Substitutions in a nanobody against an archaeal DNA alkylation repair protein

The target, a DNA alkylation repair protein from a Thermoprotei archaeon, possibly a single domain of it: MGIALRVIVNLARQNRREVFQLLKEWTSSNNKWVRRRAMASIATYIRAKPDDAEYCLKIVENLMEEEDKNVRKAVAWALREISKRDPEAVYNFLIKYASSQNRNTKWIVRSDSRKLPKNLKIKT

The starting nanobody: QVQLQESGGGLVQAGGSLRLSCAASGSTVSLYVMTWYRQAPGKQREWVATMTADGVLYYASSVEGRFTLSRDNAKNTVYLQMNSLKPEDTAVYYCNLWQDKVDYWGQGTQVTVSS

A model of the two together, with the target as the first chain:
Amino acid sequence: MGIALRVIVNLARQNRREVFQLLKEWTSSNNKWVRRRAMASIATYIRAKPDDAEYCLKIVENLMEEEDKNVRKAVAWALREISKRDPEAVYNFLIKYASSQNRNTKWIVRSDSRKLPKNLKIKT
Amino acid sequence: QVQLQESGGGLVQAGGSLRLSCAASGSTVSLYVMTWYRQAPGKQREWVATMTADGVLYYASSVEGRFTLSRDNAKNTVYLQMNSLKPEDTAVYYCNLWQDKVDYWGQGTQVTVSS
């Protein structure tokens, strides 16, 4: 059963804790399209709730080693949408991964660091 | 179990200095990411500064140039030297250790900067 992104986002605005627990469970799905939907939901939610960057990043962190290329691109997309509203929250998040040896993590960090303001450089 | 203890907070006049300490047990500060956050009453917790495991230093724009991170590996302690303090720096300061994707937090130390 597919649920429209706008429905998930509206439910999260009213029942943030419960819906974010569901999104967290989606990041553990064996189905890559469910994992991707979690990131799409975050990317859409942050536009409506720009002050909730930290809640969103708690969900995104589960996919920082994502091996599927399409899901990994959705991780980068979600991070970019969060950074448009709260670039320092994303900067603090990404610098935790600056020394990672995981190639998928490195790709995400490099991809999103290019979208940060120039004064927020990550030294890798 | 990992435990963090902050100290060094207090009351200081604007323009003054304080050095905060974060002593760790059950973990090694030089192996993981160490971060300072602060939280003023009625506000969201705010990132202040981060030291990566390789010793690279990052600062929030509001404190860059005034605050300096350092560590003493022999004492397993990270320091935050806070200079040119402003009333806006008034907050509870928290030390964080990020180990194997788990955050560990201290109890915090109060910093109050009077005008």
């Amino acid at each position: 059963m597919g649920i429209a992104l706008r429905v998930i986002v509206n439910l999260a605005r009213q029942n943030r804790r419960e819906v974010f627990q569901l999104l967290k469970e989606w990041t553990s799905s064996n189905n890559k399209w469910v994992r991707r939907r979690a990131m799409a939901s975050i990317a859409t939610y942050i536009r409506a709730k720009p002050d909730d960057a930290e809640y969103c990043l708690k969900i995104v962190e589960n996919l920082m080693e994502e091996e599927d290329k399409n899901v990994r691109k959705a991780v980068a997309w979600a991070l970019r949408e969060i950074s448009k509203r709260d670039p320092e929250a994303v900067y603090n998040f990404l610098i935790k991964y600056a020394s990672s040896q995981n190639r998928n993590t490195k790709w995400i960090v490099r991809s999103d660091s290019r979208k940060l303001p120039k004064n927020l450089k990550i030294k890798t | 179990q990992v435990q963090l203890q902050e100290s060094g907070g207090g009351l200081v006049q604007a323009g003054g200095s304080l050095r905060l300490s974060c002593a760790a047990s059950g973990s090694t500060v030089s192996l993981y990411v160490m971060t300072w956050y602060r939280q003023a009453p009625g506000k969201q917790r705010e990132w202040v500064a981060t030291m990566t495991a390789d010793g690279v230093l990052y600062y929030a724009s509001s404190v860059e140039g005034r605050f300096t991170l350092s560590r003493d590996n022999a004492k397993n302690t990270v320091y935050l030297q806070m200079n040119s303090l402003k009333p806006e720096d008034t907050a509870v300061y928290y030390c964080n250790l990020w180990q194997d994707k788990v955050d560990y937090w201290g109890q915090g130390t109060q910093v109050t900067v009077s005008s």

The site was largely helical and centred on target Y91, N92, I95 and K96. Binder Y37, W47 and T50 hydrogen-bonded to target N92, while binder W47 and Y58 lay against target Y91 and I95. From CDR3, W98 met target K96 and Y97, and K101 and D103 formed salt bridges with target E65 and K58, respectively.

Numbering is sequential along each chain, with no antibody scheme, and every substitution was made in the binder. All structures and binding effects here were computed, and would need confirming by experiment.

1. The first variant paired T52N with A53L in CDR2, and it ranked far worse than the starting design. Binder T52 had only grazed target I95, and A53 had no steady partner. The variant could not be placed reliably on the target, and those sparse contacts did not explain why.

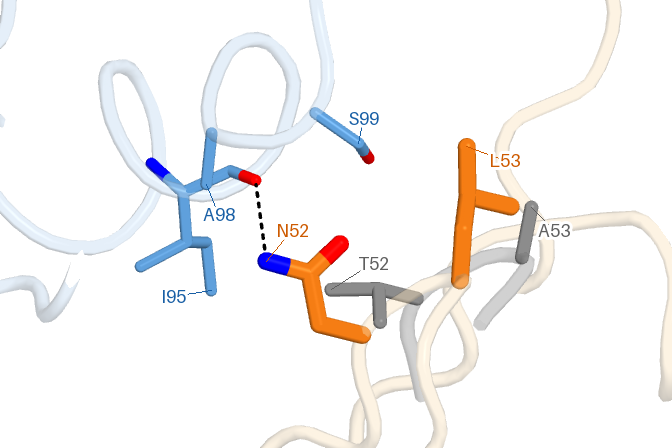
T52N and A53L near target I95, A98 and S99, with old side chains in gray, new ones in orange and target residues in blue. Each close-up shows one of several predicted models, with close polar atoms joined by dashes; the text goes by what most predictions agree on, which may be fewer bonds.

2. D54N in CDR2 and K101V in CDR3 together brought a large predicted loss. Binder D54 had hydrogen-bonded to target S99, and K101 had paired with target E65. Valine cannot form that salt bridge, but with two substitutions and no dependable model of the complex, the cause stayed open.

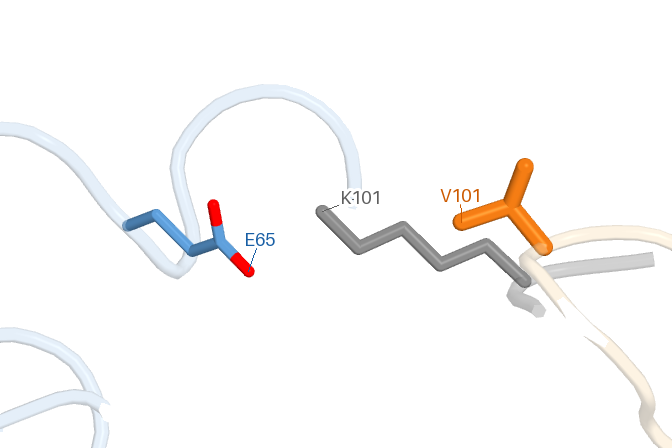
K101V beside target E65, laid onto the earlier design's pose.

3. With T35D in CDR1 and L57D in CDR2, the design scored far below the current lead, still the starting sequence. Binder T35 had brushed target N92, and L57 had no lasting contact. No clear binding mode emerged. A carboxylate at 35 may have been costly to shield from water, though it was not tested alone.

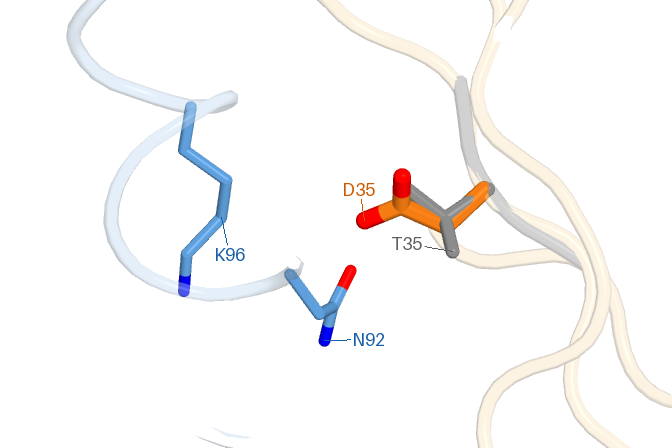
T35D near target N92 and K96, laid onto the earlier design's pose.

4. Y58N, a single substitution in CDR2, was expected to give a much weaker binder. The tyrosine had rested against target Y91 and I95 and hydrogen-bonded to the backbone of target K123. The variant had no well-defined position on the target. Asparagine can make hydrogen bonds, but it probably lacked the ring's reach and surface.

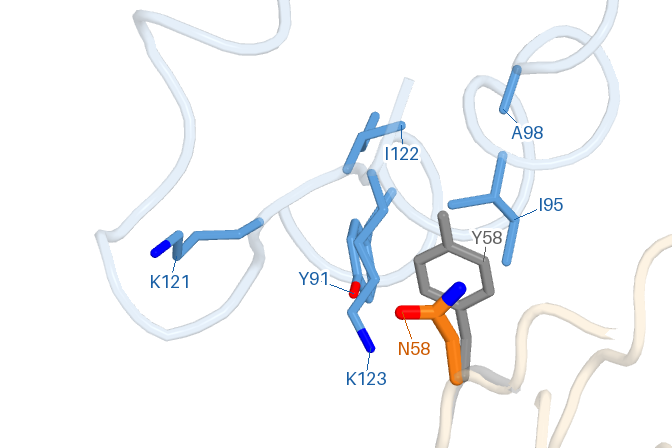
Y58N among target Y91, I95 and K123, laid onto the earlier design's pose.

5. Next came Y58I, and the modelled interaction got much weaker. Again the complex could not be modelled with confidence. Isoleucine is nonpolar, but it is short, branched and unable to bond to the target K123 backbone through its side chain, so hydrophobicity alone was apparently not enough.

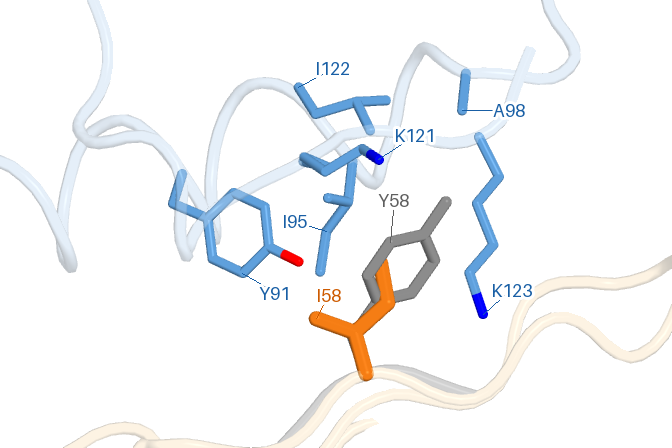
Y58I among target Y91, I95 and K123, laid onto the earlier design's pose.

6. A variant combining D54L, Y58R, K101E and D103T ranked far worse. It replaced the binder's partners for target S99, Y91, I95, K123, E65 and K58 at once, and its placement was uncertain. In the old arrangement, binder E101 would have faced the like charge of target E65, one of several possible liabilities.

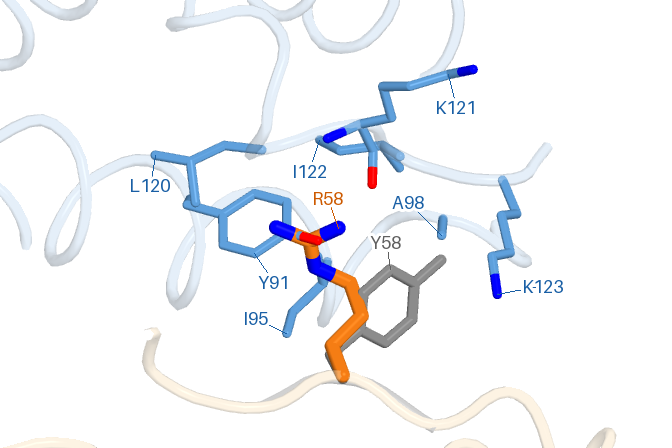
Y58R near target Y91, I95 and K123, laid onto the earlier design's pose.

7. T52D, D54R, Y58S and D103P together scored far below the current lead. Serine removed the ring that had covered target Y91 and I95, and proline removed the charge that had paired with target K58. No trustworthy complex was obtained, and the four effects could not be separated.

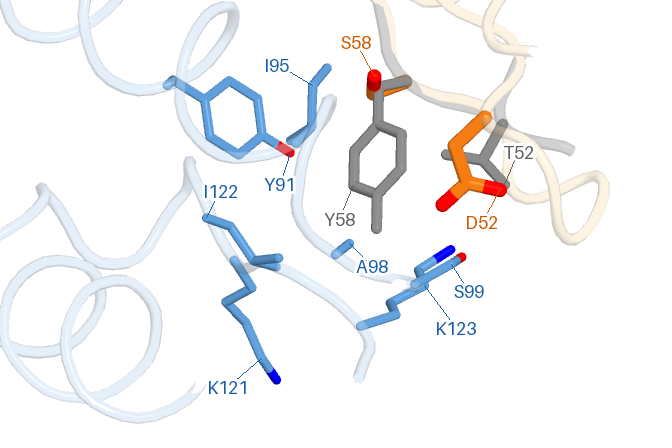
Y58S and T52D near target Y91, I95, S99 and K123, laid onto the earlier design's pose.

8. M34V in CDR1 with T52N in CDR2 gave a predicted gain. Where threonine had grazed target I95, the longer asparagine hydrogen-bonded to its backbone. Binder residue 34 had no steady target contact in either form. Binder W47 shifted from target I95 toward E88, K101 traded its salt bridge with target E65 for contact with E61, and D54 lost its bond to target S99. The new backbone bond was a plausible source of the gain, but T52N had fared badly alongside A53L, so context mattered. This variant became the current lead.

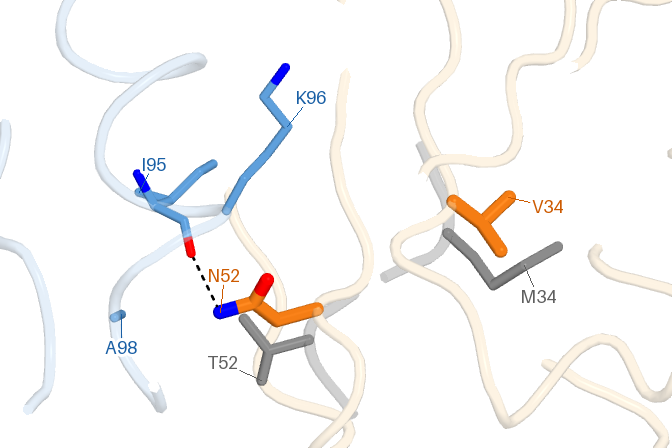
T52N and M34V, with target I95, K96 and A98.

9. Y58T together with W98H produced a large predicted loss. Binder Y58 had covered target Y91 and I95, and W98 had lain along target K96 and Y97. Shrinking both probably removed much of the packing surface, although the modelled complex was too uncertain to show it.

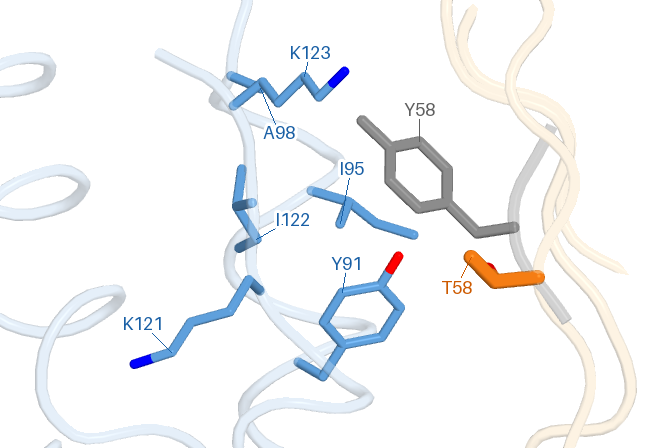
Y58T near target Y91, I95 and K123.

10. Q99R, alone in CDR3, was expected to make a much stronger binder. Neither the glutamine nor the arginine held a steady contact with the target. Elsewhere, binder W98 gained contact with target E61, and binder S61 a hydrogen bond to target N119. Arginine may have influenced the loop's shape or complemented the acidic residues of the site from a distance, but the contacts did not settle this. R99 was carried forward.

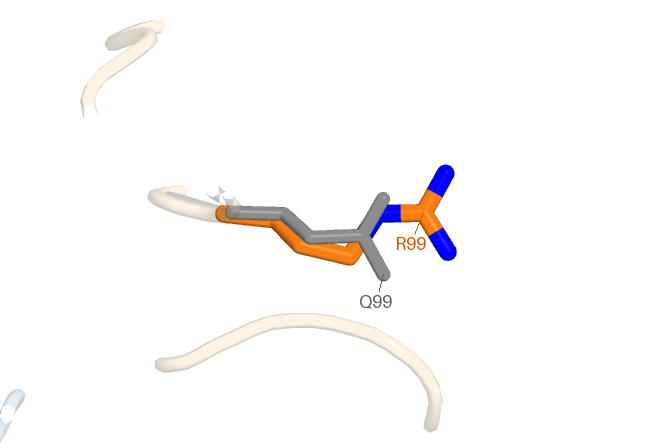
Q99R, with no target residue close enough to be drawn.

11. After T35K, the modelled interaction got much weaker. The small threonine had sat at the edge of target N92, and the lysine variant found no convincing placement. A long, positive side chain may have crowded this spot or been repelled by target K96 nearby.

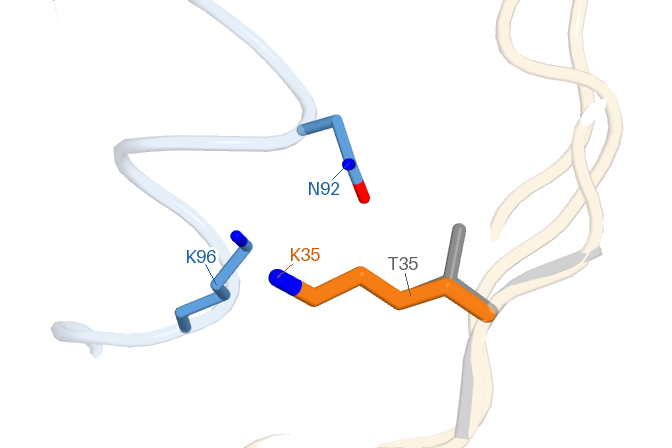
T35K near target N92 and K96, laid onto the earlier design's pose.

12. V33A in CDR1 ranked about level with the current lead. Valine had pressed against target K96, whereas alanine only skimmed it, and binder D103 came near the like charge of target E61. The valine's contact therefore seemed to contribute little. The lead kept V33.

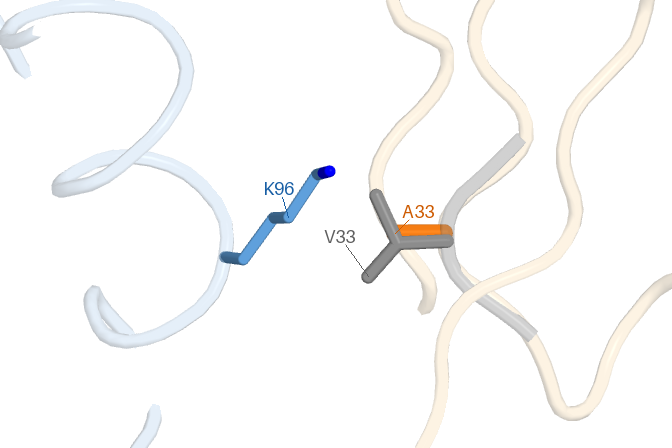
V33A beside target K96.

13. The combination of T28I, L31D, V34M and D54L scored far below the current lead. The three CDR1 positions had no steady target contact before or after. Binder L54 lay more closely against target S99, and T50 gained contact with target I95, but N52 lost its hold on I95 and W47 lost target E88. Those losses may have outweighed the gains, though no single substitution could be blamed.

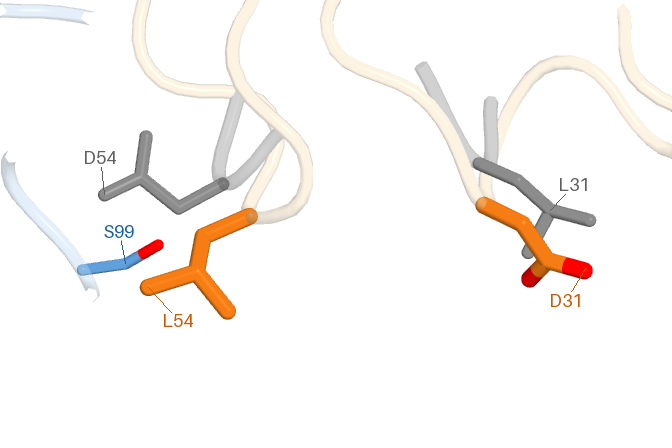
D54L and L31D, with target S99.

14. V33L, N52D, D54E and Y58M were made together, for a large predicted loss. They replaced both side chains that had bonded to the target backbone, binder N52 at I95 and binder Y58 at K123. Neither aspartate nor methionine is a good hydrogen-bond donor, which offered one explanation, but there was no reliable structure to check it against.

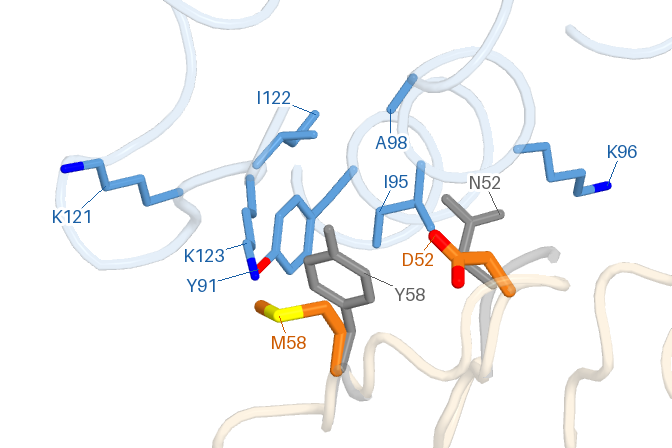
Y58M and N52D near target Y91, I95 and K123, laid onto the earlier design's pose.

15. Y58L on its own ranked far worse. Leucine still met target Y91, but it lost target I95 and the bond to the K123 backbone. Binder N52 also lost its backbone bond, W47 its contact with target Y91, and R45 a salt bridge with target E54. New contacts from binder T50 to target I95 and from binder D54 to target S99 did not compensate. The tyrosine seemed to support its neighbours' contacts as well as its own.

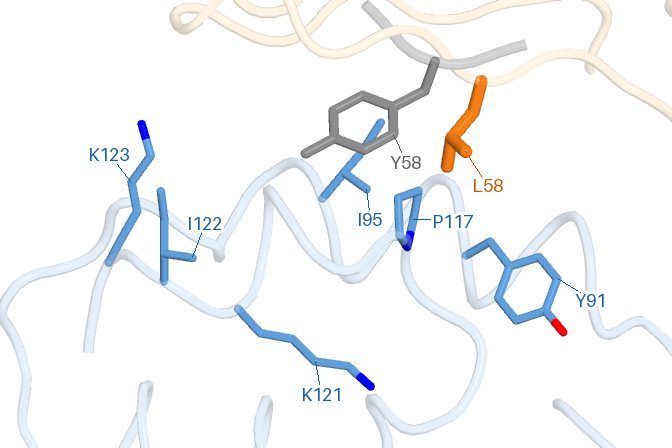
Y58L among target Y91, I95 and K123.

16. With V29I, T35I, A53L and D100N, the design scored above the current lead. Binder I35 now rested against target K96, where threonine had only brushed target N92, and a nonpolar side chain plausibly suited the lysine's hydrocarbon stem. Binder L53 lightly touched target S99, while positions 29 and 100 remained without steady contacts. Binder V33 let go of target K96, and the two contacts that had arrived with Q99R were lost. All four substitutions were carried forward, with the credit undivided.

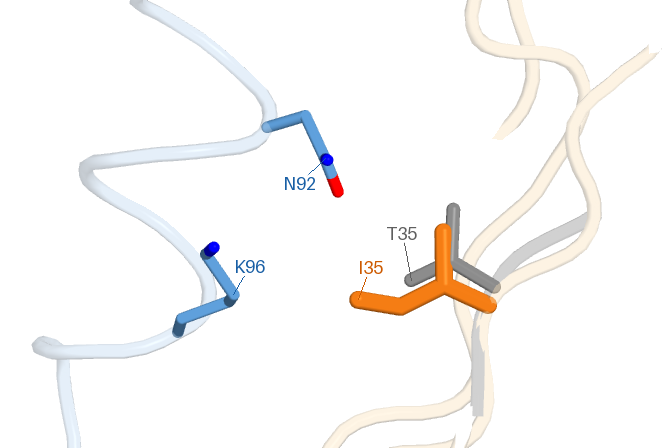
T35I beside target N92 and K96.

17. I35T with T50H was expected to give a much weaker binder. Binder residue 35 gave up target K96 and returned to grazing N92. Histidine kept position 50's hydrogen bond to target N92 and added contact with I95 and K96, while binder W47 switched its hydrogen bonding from target N92 to E88. Binder L57 gained a backbone bond to target K123, but N52 lost packing against target I95, and S61 lost its backbone bond to target E88. The bulkier histidine may have displaced its neighbours, or the isoleucine may have been missed.

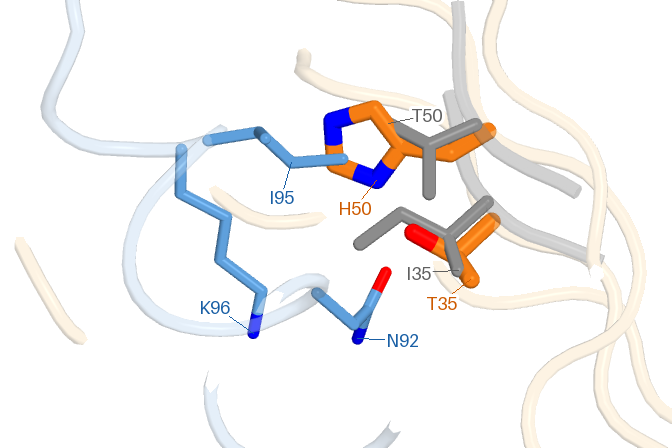
T50H and I35T near target N92, I95 and K96.

18. Y58F brought a predicted loss. Phenylalanine stayed against target I95, but the contact with target Y91 and the bond to the K123 backbone disappeared. Binder N52 also lost its grip on target I95, and V56 its contact with target K123. Only a hydroxyl had been removed, which suggested that it helped anchor CDR2. The penalty was milder than with asparagine, isoleucine or leucine in earlier leads, so the ring probably mattered too.

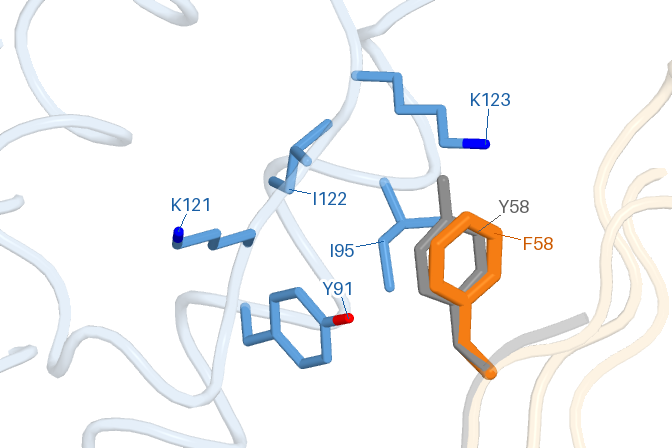
Y58F among target Y91, I95 and K123.

19. With N52D and D103N, the modelled interaction got much weaker. The nanobody adopted a different pose, in which binder D52 merely grazed target R47 and binder N103 grazed target D51. The bond to the target I95 backbone and the salt bridge with target K58 were both gone. Aspartate cannot donate a hydrogen bond as asparagine does, and asparagine lacks aspartate's charge, so either exchange could have been responsible.

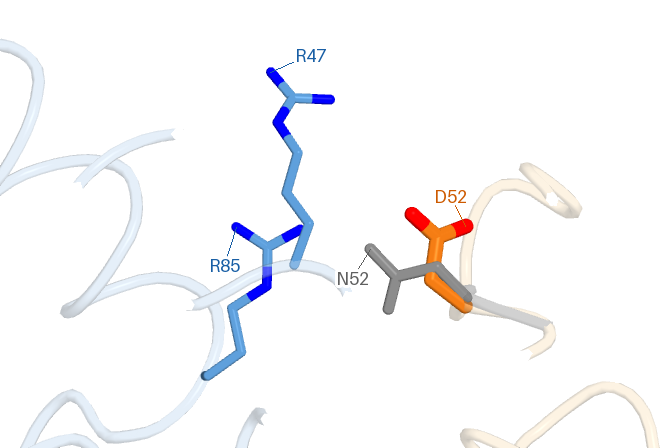
N52D with target R47 and R85, the old binder laid onto the new pose.

The best design overall was variant 16, carrying V29I, M34V, T35I, T52N, A53L, Q99R and D100N. It ranked far better than the start, and its interface was modelled with confidence.

Its sequence: QVQLQESGGGLVQAGGSLRLSCAASGSTISLYVVIWYRQAPGKQREWVATMNLDGVLYYASSVEGRFTLSRDNAKNTVYLQMNSLKPEDTAVYYCNLWRNKVDYWGQGTQVTVSS

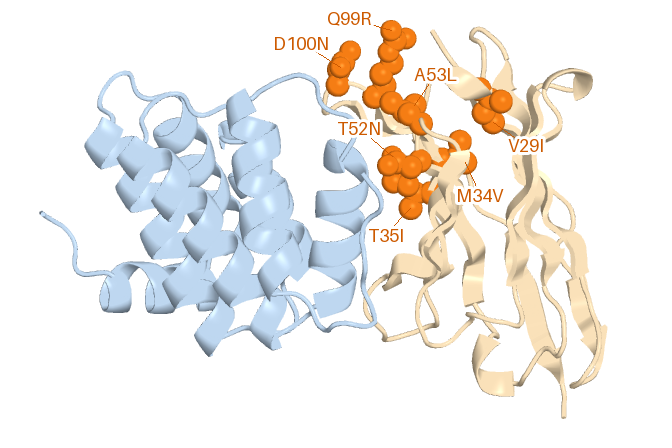
The whole final complex, with the target in pale blue, the binder in pale orange and side chains that differ from the start as orange spheres.

For this target, the predictions favored tyrosine at binder position 58 most clearly, with a ring to cover target Y91 and I95 and a hydroxyl to reach the K123 backbone. Beside it they favored a hydrogen-bond donor, binder N52, for the target I95 backbone. Target K96 was best met by the nonpolar surfaces of binder I35 and W98, although neither was tested alone.

The favored design also kept binder Y37, W47 and T50 bonded to target N92, binder S61 bonded to target E88, and acidic binder D103 paired with target K58. Arginine at binder 99 gave the largest single predicted gain without any steady contact of its own, while binder 33 tolerated a smaller side chain.

The predictions disfavored every replacement tried for binder Y58, and lysine at binder 35. On the weaker evidence of combined substitutions, they also argued against aspartate at binder 35 or 52, histidine at 50 or 98, and removing the charge at 103. Extra contacts were not favored when they came at the cost of the bonds holding CDR2 to the target backbone.